The starting design is a 76-residue minibinder that lays its first helix across a mostly helical patch of an XRE family transcriptional regulator from Bacteroidales, with some support from its second helix. All structures and outcomes here are model predictions, not experimental results.

Target: MNSEKDYPADTKKLRDYMFNLRYCEYNTTRKLLVEACMVPGYTFNNWLSGTARIPELAKQKINEVTGKQIF

Starting design: MSKQETKELLQKAFYRFINILYFTKHTLLDKAEAALKYYGGNKALSNFYKNKAKELQESIDKYIKGFEKFIKENFD

Backbone model:
């Protein structure tokens, strides 16, 4: 649980990726990541808002699906 | 700064603006769902958030249309 110090960095990385997408790609990308991580949409929103920590397996899945080193 | 560089800067800022609004819309929809699950099935509160999300989407659509017209008229 003491990953709170690394947690804001992960929030920033996901925000930087998502908010720099072209606007025509945002909702499609969000849907893809929510489905790939097998989480409810509200969990993904909590990752972006910083109210929930992004699990290690979710970080791995996001990198794999996007083909980018986000985390 | 060149005209092309100015165009690209405006587009990048606009993408971020719109994407933050999409995130906000999804947060409103989460609150609508929470009103039904956690606040005793409060349909009035849920509908309030759903209506706010709808209003936000209408604004997003207007902003995109206005921005695309602005870019076309001034940079394309």

The binder's F14, Y15, I18, Y22, I64 and E68 gather around target Y23. Its N19 hydrogen-bonds to the target backbone, its F23 rests against target F19 and L48, and its H26 and D30 reach target N45.

Each design is compared with the parent sequence, the best so far, and its substitutions carry forward only if it does better. Substitutions always refer to the binder.

After R16->K + Y22->T + D30->S, does the binder bind more or less avidly? R16 touches target F19 and N20, Y22 touches target Y23, Y26 and N27, and D30 touches target Y42 and N45.

Prediction: Much less avidly, it seems. K16 finds no steady partner, T22 and S30 only graze the target, and the binder shifts. The shorter side chains probably cannot span the same gaps.

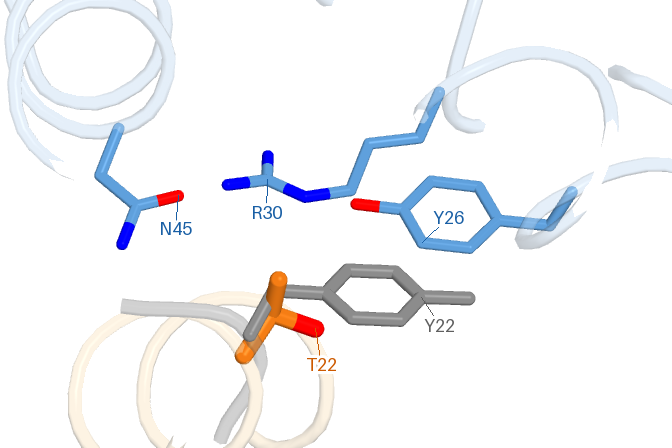
Y22->T near target Y26, R30 and N45, with the old binder laid onto the new pose; old side chains are gray, new ones orange and target residues blue. Here and below, any dashes link polar atoms that lie close in one sampled model; the text counts only contacts that most of the models share.

Is binding better after N42->D, or not? N42 sits in a binder loop with no steady target contact.

Prediction: Not. It's far worse. No reliable pose emerges, which the contacts do not explain.

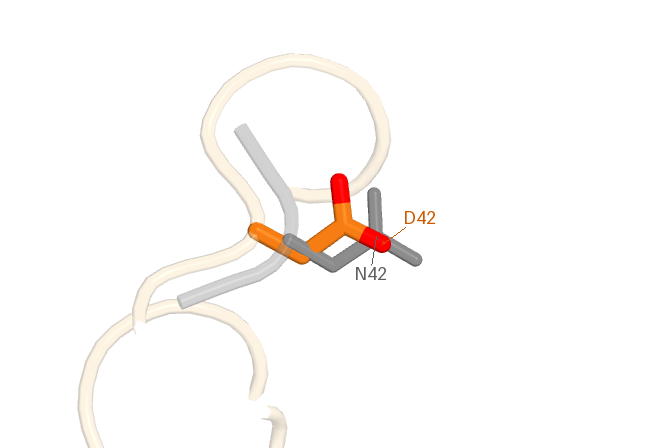
N42->D laid onto the parent's pose, with no target residue close enough to draw.

What happens to binding if we go with N19->F + I20->Q + D30->M? N19 hydrogen-bonds to the backbone of target M18, F19 and L21, I20 leans on target F19, and D30 bonds to target N45.

Prediction: Binding gets much weaker. The binder has no settled placement. Phenylalanine cannot replace the asparagine's hydrogen bonds, a plausible cause among the three changes.

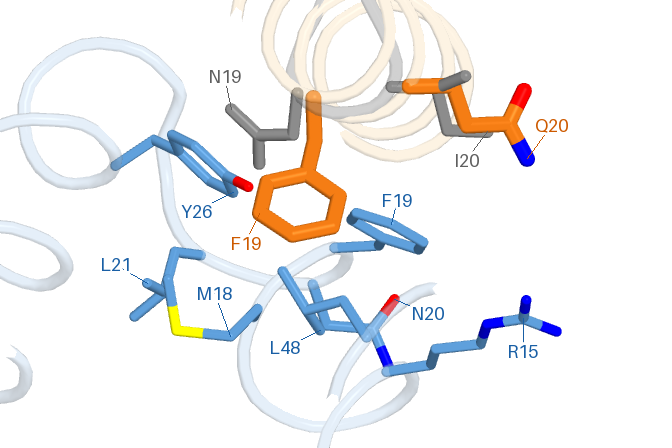
N19->F + I20->Q laid onto the parent's pose, near target M18, F19, N20 and L21.

Would the F14->Y + D30->M + E68->L variant hurt the binder's grip? F14 touches target Y23, E68 hydrogen-bonds to it, and D30 bonds to target N45.

Prediction: Yes, it would weaken binding greatly. No convincing complex forms, perhaps because greasy side chains replace two hydrogen-bonding carboxylates.

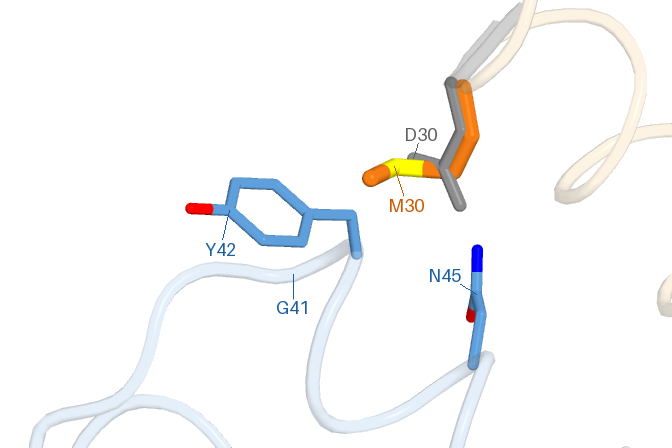
D30->M laid onto the parent's pose, near target G41, Y42 and N45.

After H26->Q, does the binder bind more or less avidly? H26 lies against target R30 and hydrogen-bonds to target N27 and, through its backbone, N45.

Prediction: Far less avidly, it seems. The pose becomes uncertain. Glutamine can hydrogen-bond, but it may suit the arginine poorly, offering neither a ring nor a negative charge.

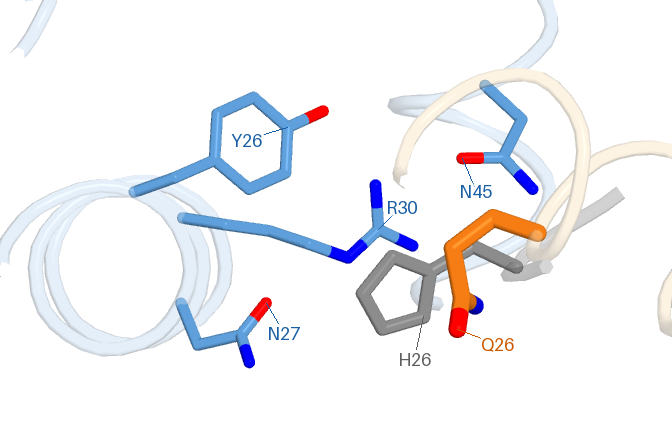
H26->Q beside target Y26, N27, R30 and N45.

Is binding better after F23->L, or not? F23 nestles among target F19, N45, L48 and S49.

Prediction: No, it's much worse. L23 keeps these partners except S49, while contacts from binder F14, Y15 and H26 drop away. Leucine probably fills this site less well than a broad ring.

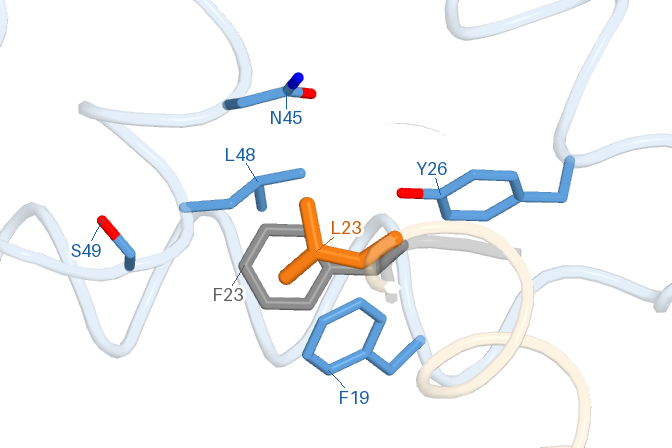
F23->L among target F19, N45, L48 and S49.

What happens to binding if we go with I20->Q + H26->D + A34->F? I20 touches target F19, H26 touches target N27, R30 and N45, and A34, further along the first helix, has no steady partner.

Prediction: It improves, and this design becomes the parent sequence. Q20 still touches target F19, D26 forms a salt bridge with target R30, and F34 reaches target Y42. The charge pair and added aromatic surface could both help, but this design cannot separate them.

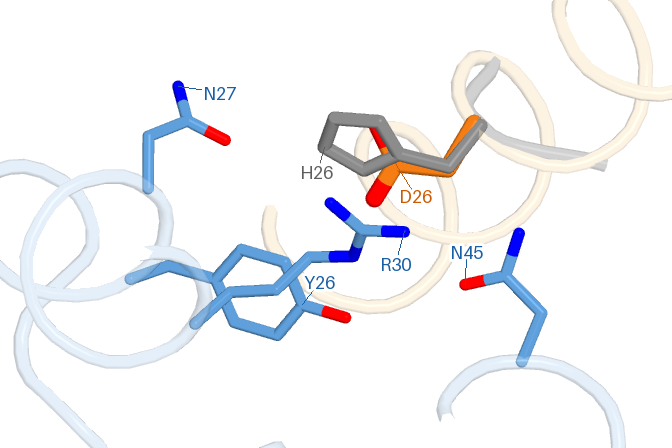
H26->D beside target Y26, N27, R30 and N45.

Would the Y22->M + F23->L + F34->W variant hurt the grip? Y22 meets target Y23, Y26 and N27, F23 sits by target F19, L48 and S49, and F34 rests on target Y42.

Prediction: Yes, it would weaken binding. M22 keeps only target Y26, L23 loses target S49, and W34 merely brushes target Y42. Packing appears thinner at all three sites, even with the larger tryptophan.

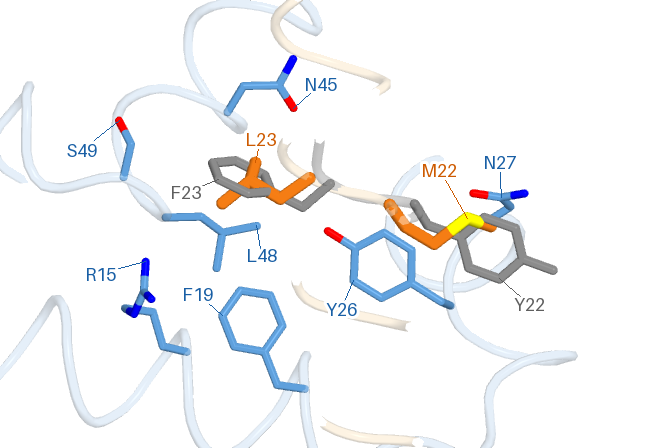
F23->L + Y22->M near target F19, Y26, N27, L48 and S49.

After N19->Y + Y22->V + D30->V, is binding more or less avid? N19 bonds to the target backbone, Y22 touches target Y23, Y26 and N27, and D30 bonds to target N45.

Prediction: Much less avid, it seems. Y19 keeps only the backbone bond to target L21, V22 touches only target Y26, and V30 meets target G41 and Y42 without bonding to N45. New contacts elsewhere, including binder Q57 to target Y23, apparently cannot compensate.

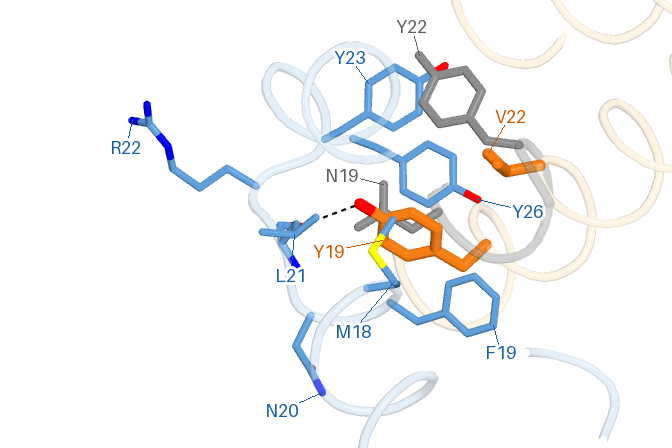
N19->Y + Y22->V near target M18, F19, L21, Y23 and Y26.

Is binding better after F34->M, or not? F34 lies against target Y42.

Prediction: Not. It's far worse. M34 makes no lasting contact, and binder E68 loses its bond to target Y23. This lone substitution suggests that the phenyl ring helps anchor the helix in a way a flexible chain cannot.

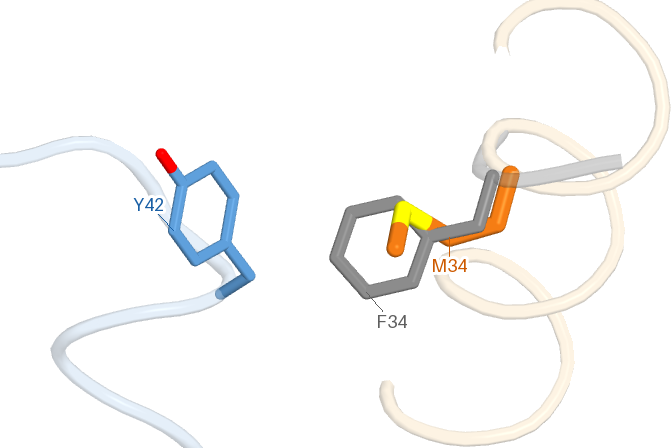
F34->M beside target Y42.

What happens to binding if we go with F23->D? F23 contacts target F19, N45, L48 and S49.

Prediction: Binding gets much weaker. No dependable pose remains, probably because a short, charged group is costly to bury against phenylalanine and leucine.

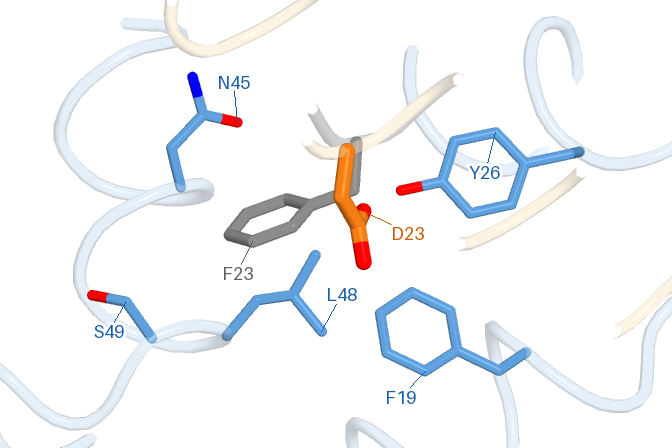
F23->D laid onto the parent's pose, among target F19, N45, L48 and S49.

Would the F14->Y + R16->A + F23->L variant hurt the grip? F14 touches target Y23, R16 touches target F19 and bonds to N20, and F23 sits between target F19 and L48.

Prediction: Yes, severely. The binder finds no clear placement. F23->L was already harmful alone, and alanine cannot make the arginine's bond, so the effect of Y14 stays unknown.

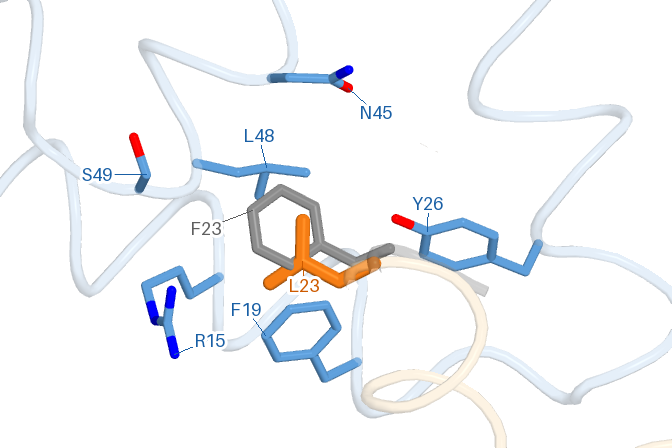
F23->L laid onto the parent's pose, near target F19, N45, L48 and S49.

After Y15->S, does the binder bind more or less avidly? Y15, in the first helix, presses against target R22 and Y23.

Prediction: More avidly, it seems, making this the parent sequence. S15 keeps both neighbours and hydrogen-bonds to the backbone of target Y23, although binder Y22 loses touch with that residue. A compact polar side chain likely reaches the backbone more easily than a bulky ring.

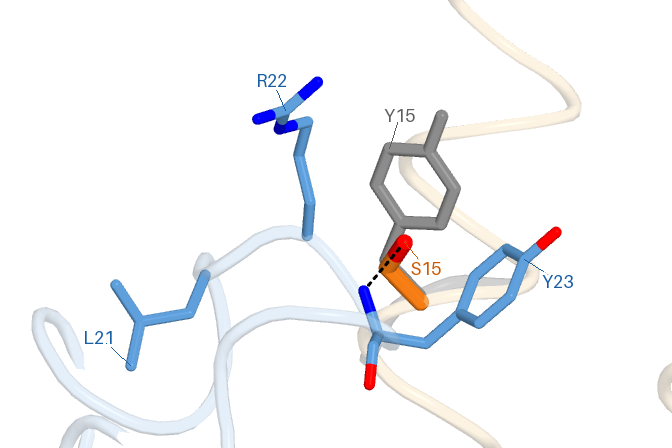
Y15->S beside target L21, R22 and Y23.

Is binding better after N19->R + Y22->A + F34->E, or not? N19 bonds to the target backbone, Y22 touches target Y26 and N27, and F34 touches target Y42.

Prediction: No, far worse. The pose is unresolved. Two packing rings disappear, and arginine is probably too long to copy the asparagine's bonds.

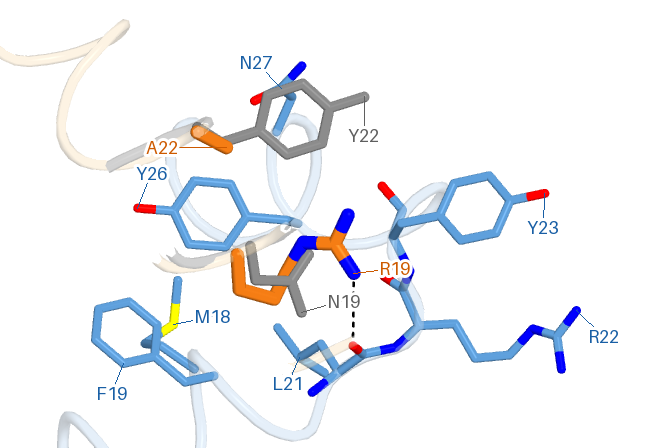
N19->R + Y22->A near target M18, F19, L21, Y26 and N27.

What happens to binding if we go with F23->K + F67->W + E68->F? F23 adjoins target F19 and L48, while in the second helix F67 grazes target Y23 and E68 bonds to it.

Prediction: Binding gets much weaker. No credible complex emerges. A charge at position 23 is one suspect, and the loss of the E68 carboxylate is another.

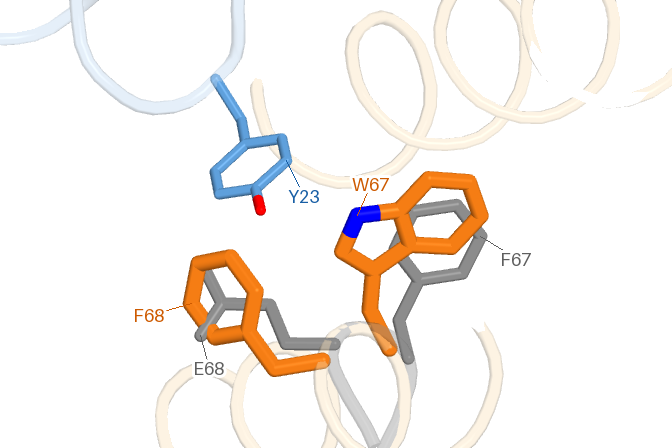
E68->F + F67->W laid onto the parent's pose, beside target Y23.

Would the I18->W + N19->S + Y22->R variant hurt the grip? I18 touches target Y23, N19 bonds to the target backbone, and Y22 touches target Y26 and N27.

Prediction: Yes, it would weaken binding sharply. The placement becomes unreliable. Serine may be too short for the backbone bonds and tryptophan may crowd target Y23, though neither is tested alone.

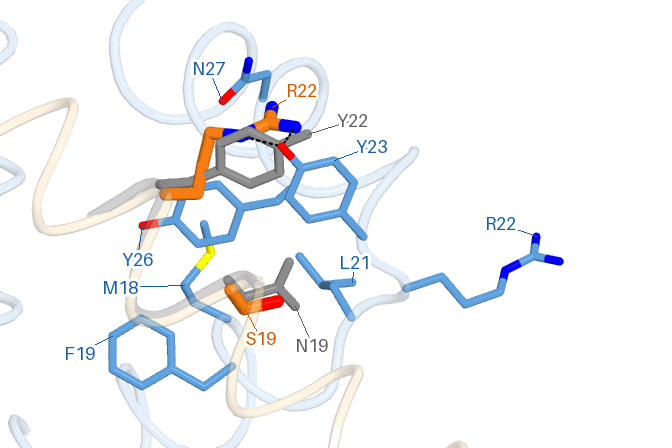
N19->S + Y22->R near target M18, F19, L21, Y26 and N27.

After F23->Y, is binding more or less avid? F23 fits against target F19, N45, L48 and S49.

Prediction: Apparently neither; binding looks unchanged, so F23 stays. Y23 of the binder gives up target S49 but bonds to the backbone of target N45. The ring seems to matter more than the S49 contact.

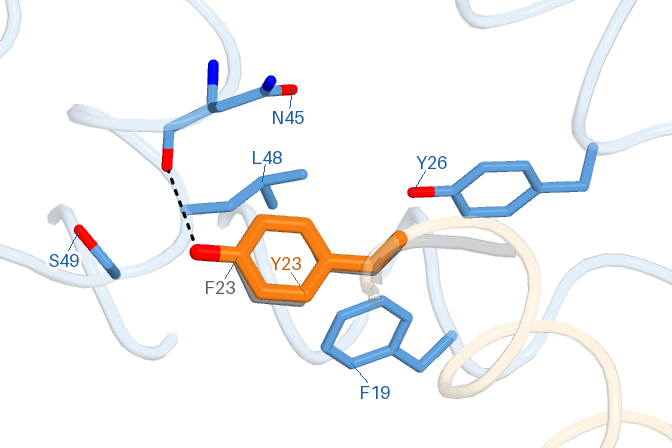
F23->Y among target F19, N45, L48 and S49.

Is binding better after S15->N + D30->N + N42->D, or not? S15 bonds to the backbone of target Y23, D30 touches target Y42 and bonds to N45, and N42 has no steady partner.

Prediction: Not better; about the same, so the parent sequence stands. N15 keeps the backbone bond. N30 touches only target Y42, but binder T27 now bonds to target N45, perhaps compensating. D42 still touches nothing steadily, and its earlier harm remains unexplained.

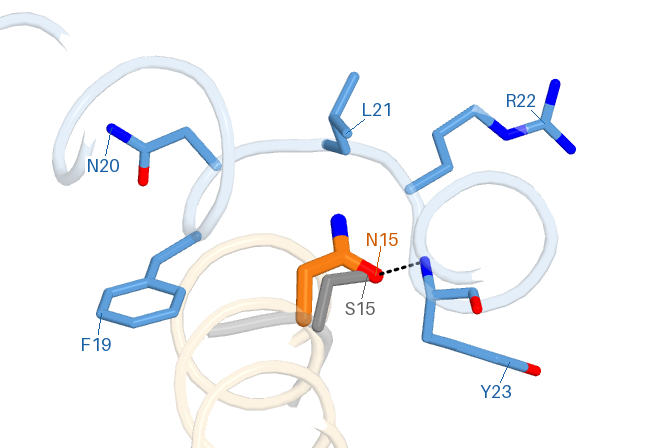
S15->N beside target L21, R22 and Y23.

The best design carries Y15->S + I20->Q + H26->D + A34->F. It is predicted to bind far better than the starting design, with a confidently modelled interface.

Final design: MSKQETKELLQKAFSRFINQLYFTKDTLLDKAEFALKYYGGNKALSNFYKNKAKELQESIDKYIKGFEKFIKENFD

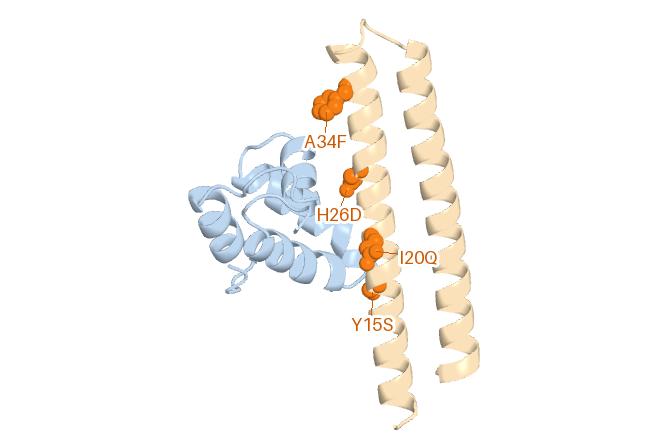
The final complex, with the target pale blue, the binder pale orange and side chains that differ from the start as orange spheres.

The predictions favor a first helix that pairs aromatic packing with compact polar side chains. Binder position 23 wants phenylalanine or tyrosine against target F19 and L48, and position 34 wants phenylalanine against target Y42. Position 15 suits serine, and perhaps asparagine, bonding to the backbone of target Y23. Aspartate at 26 complements target R30, although it is only tested alongside other substitutions.

The predictions also favor keeping N19 for its backbone bonds, Y22 against target Y26 and N27, R16 by target N20, a polar partner for target N45, and F14, I18, I64 and E68 around target Y23. That evidence is less direct, coming from contacts and combined substitutions. The choices to avoid are leucine or a charge at 23, methionine at 34, glutamine at 26, and probably any side chain at 19 that gives up the backbone bonds.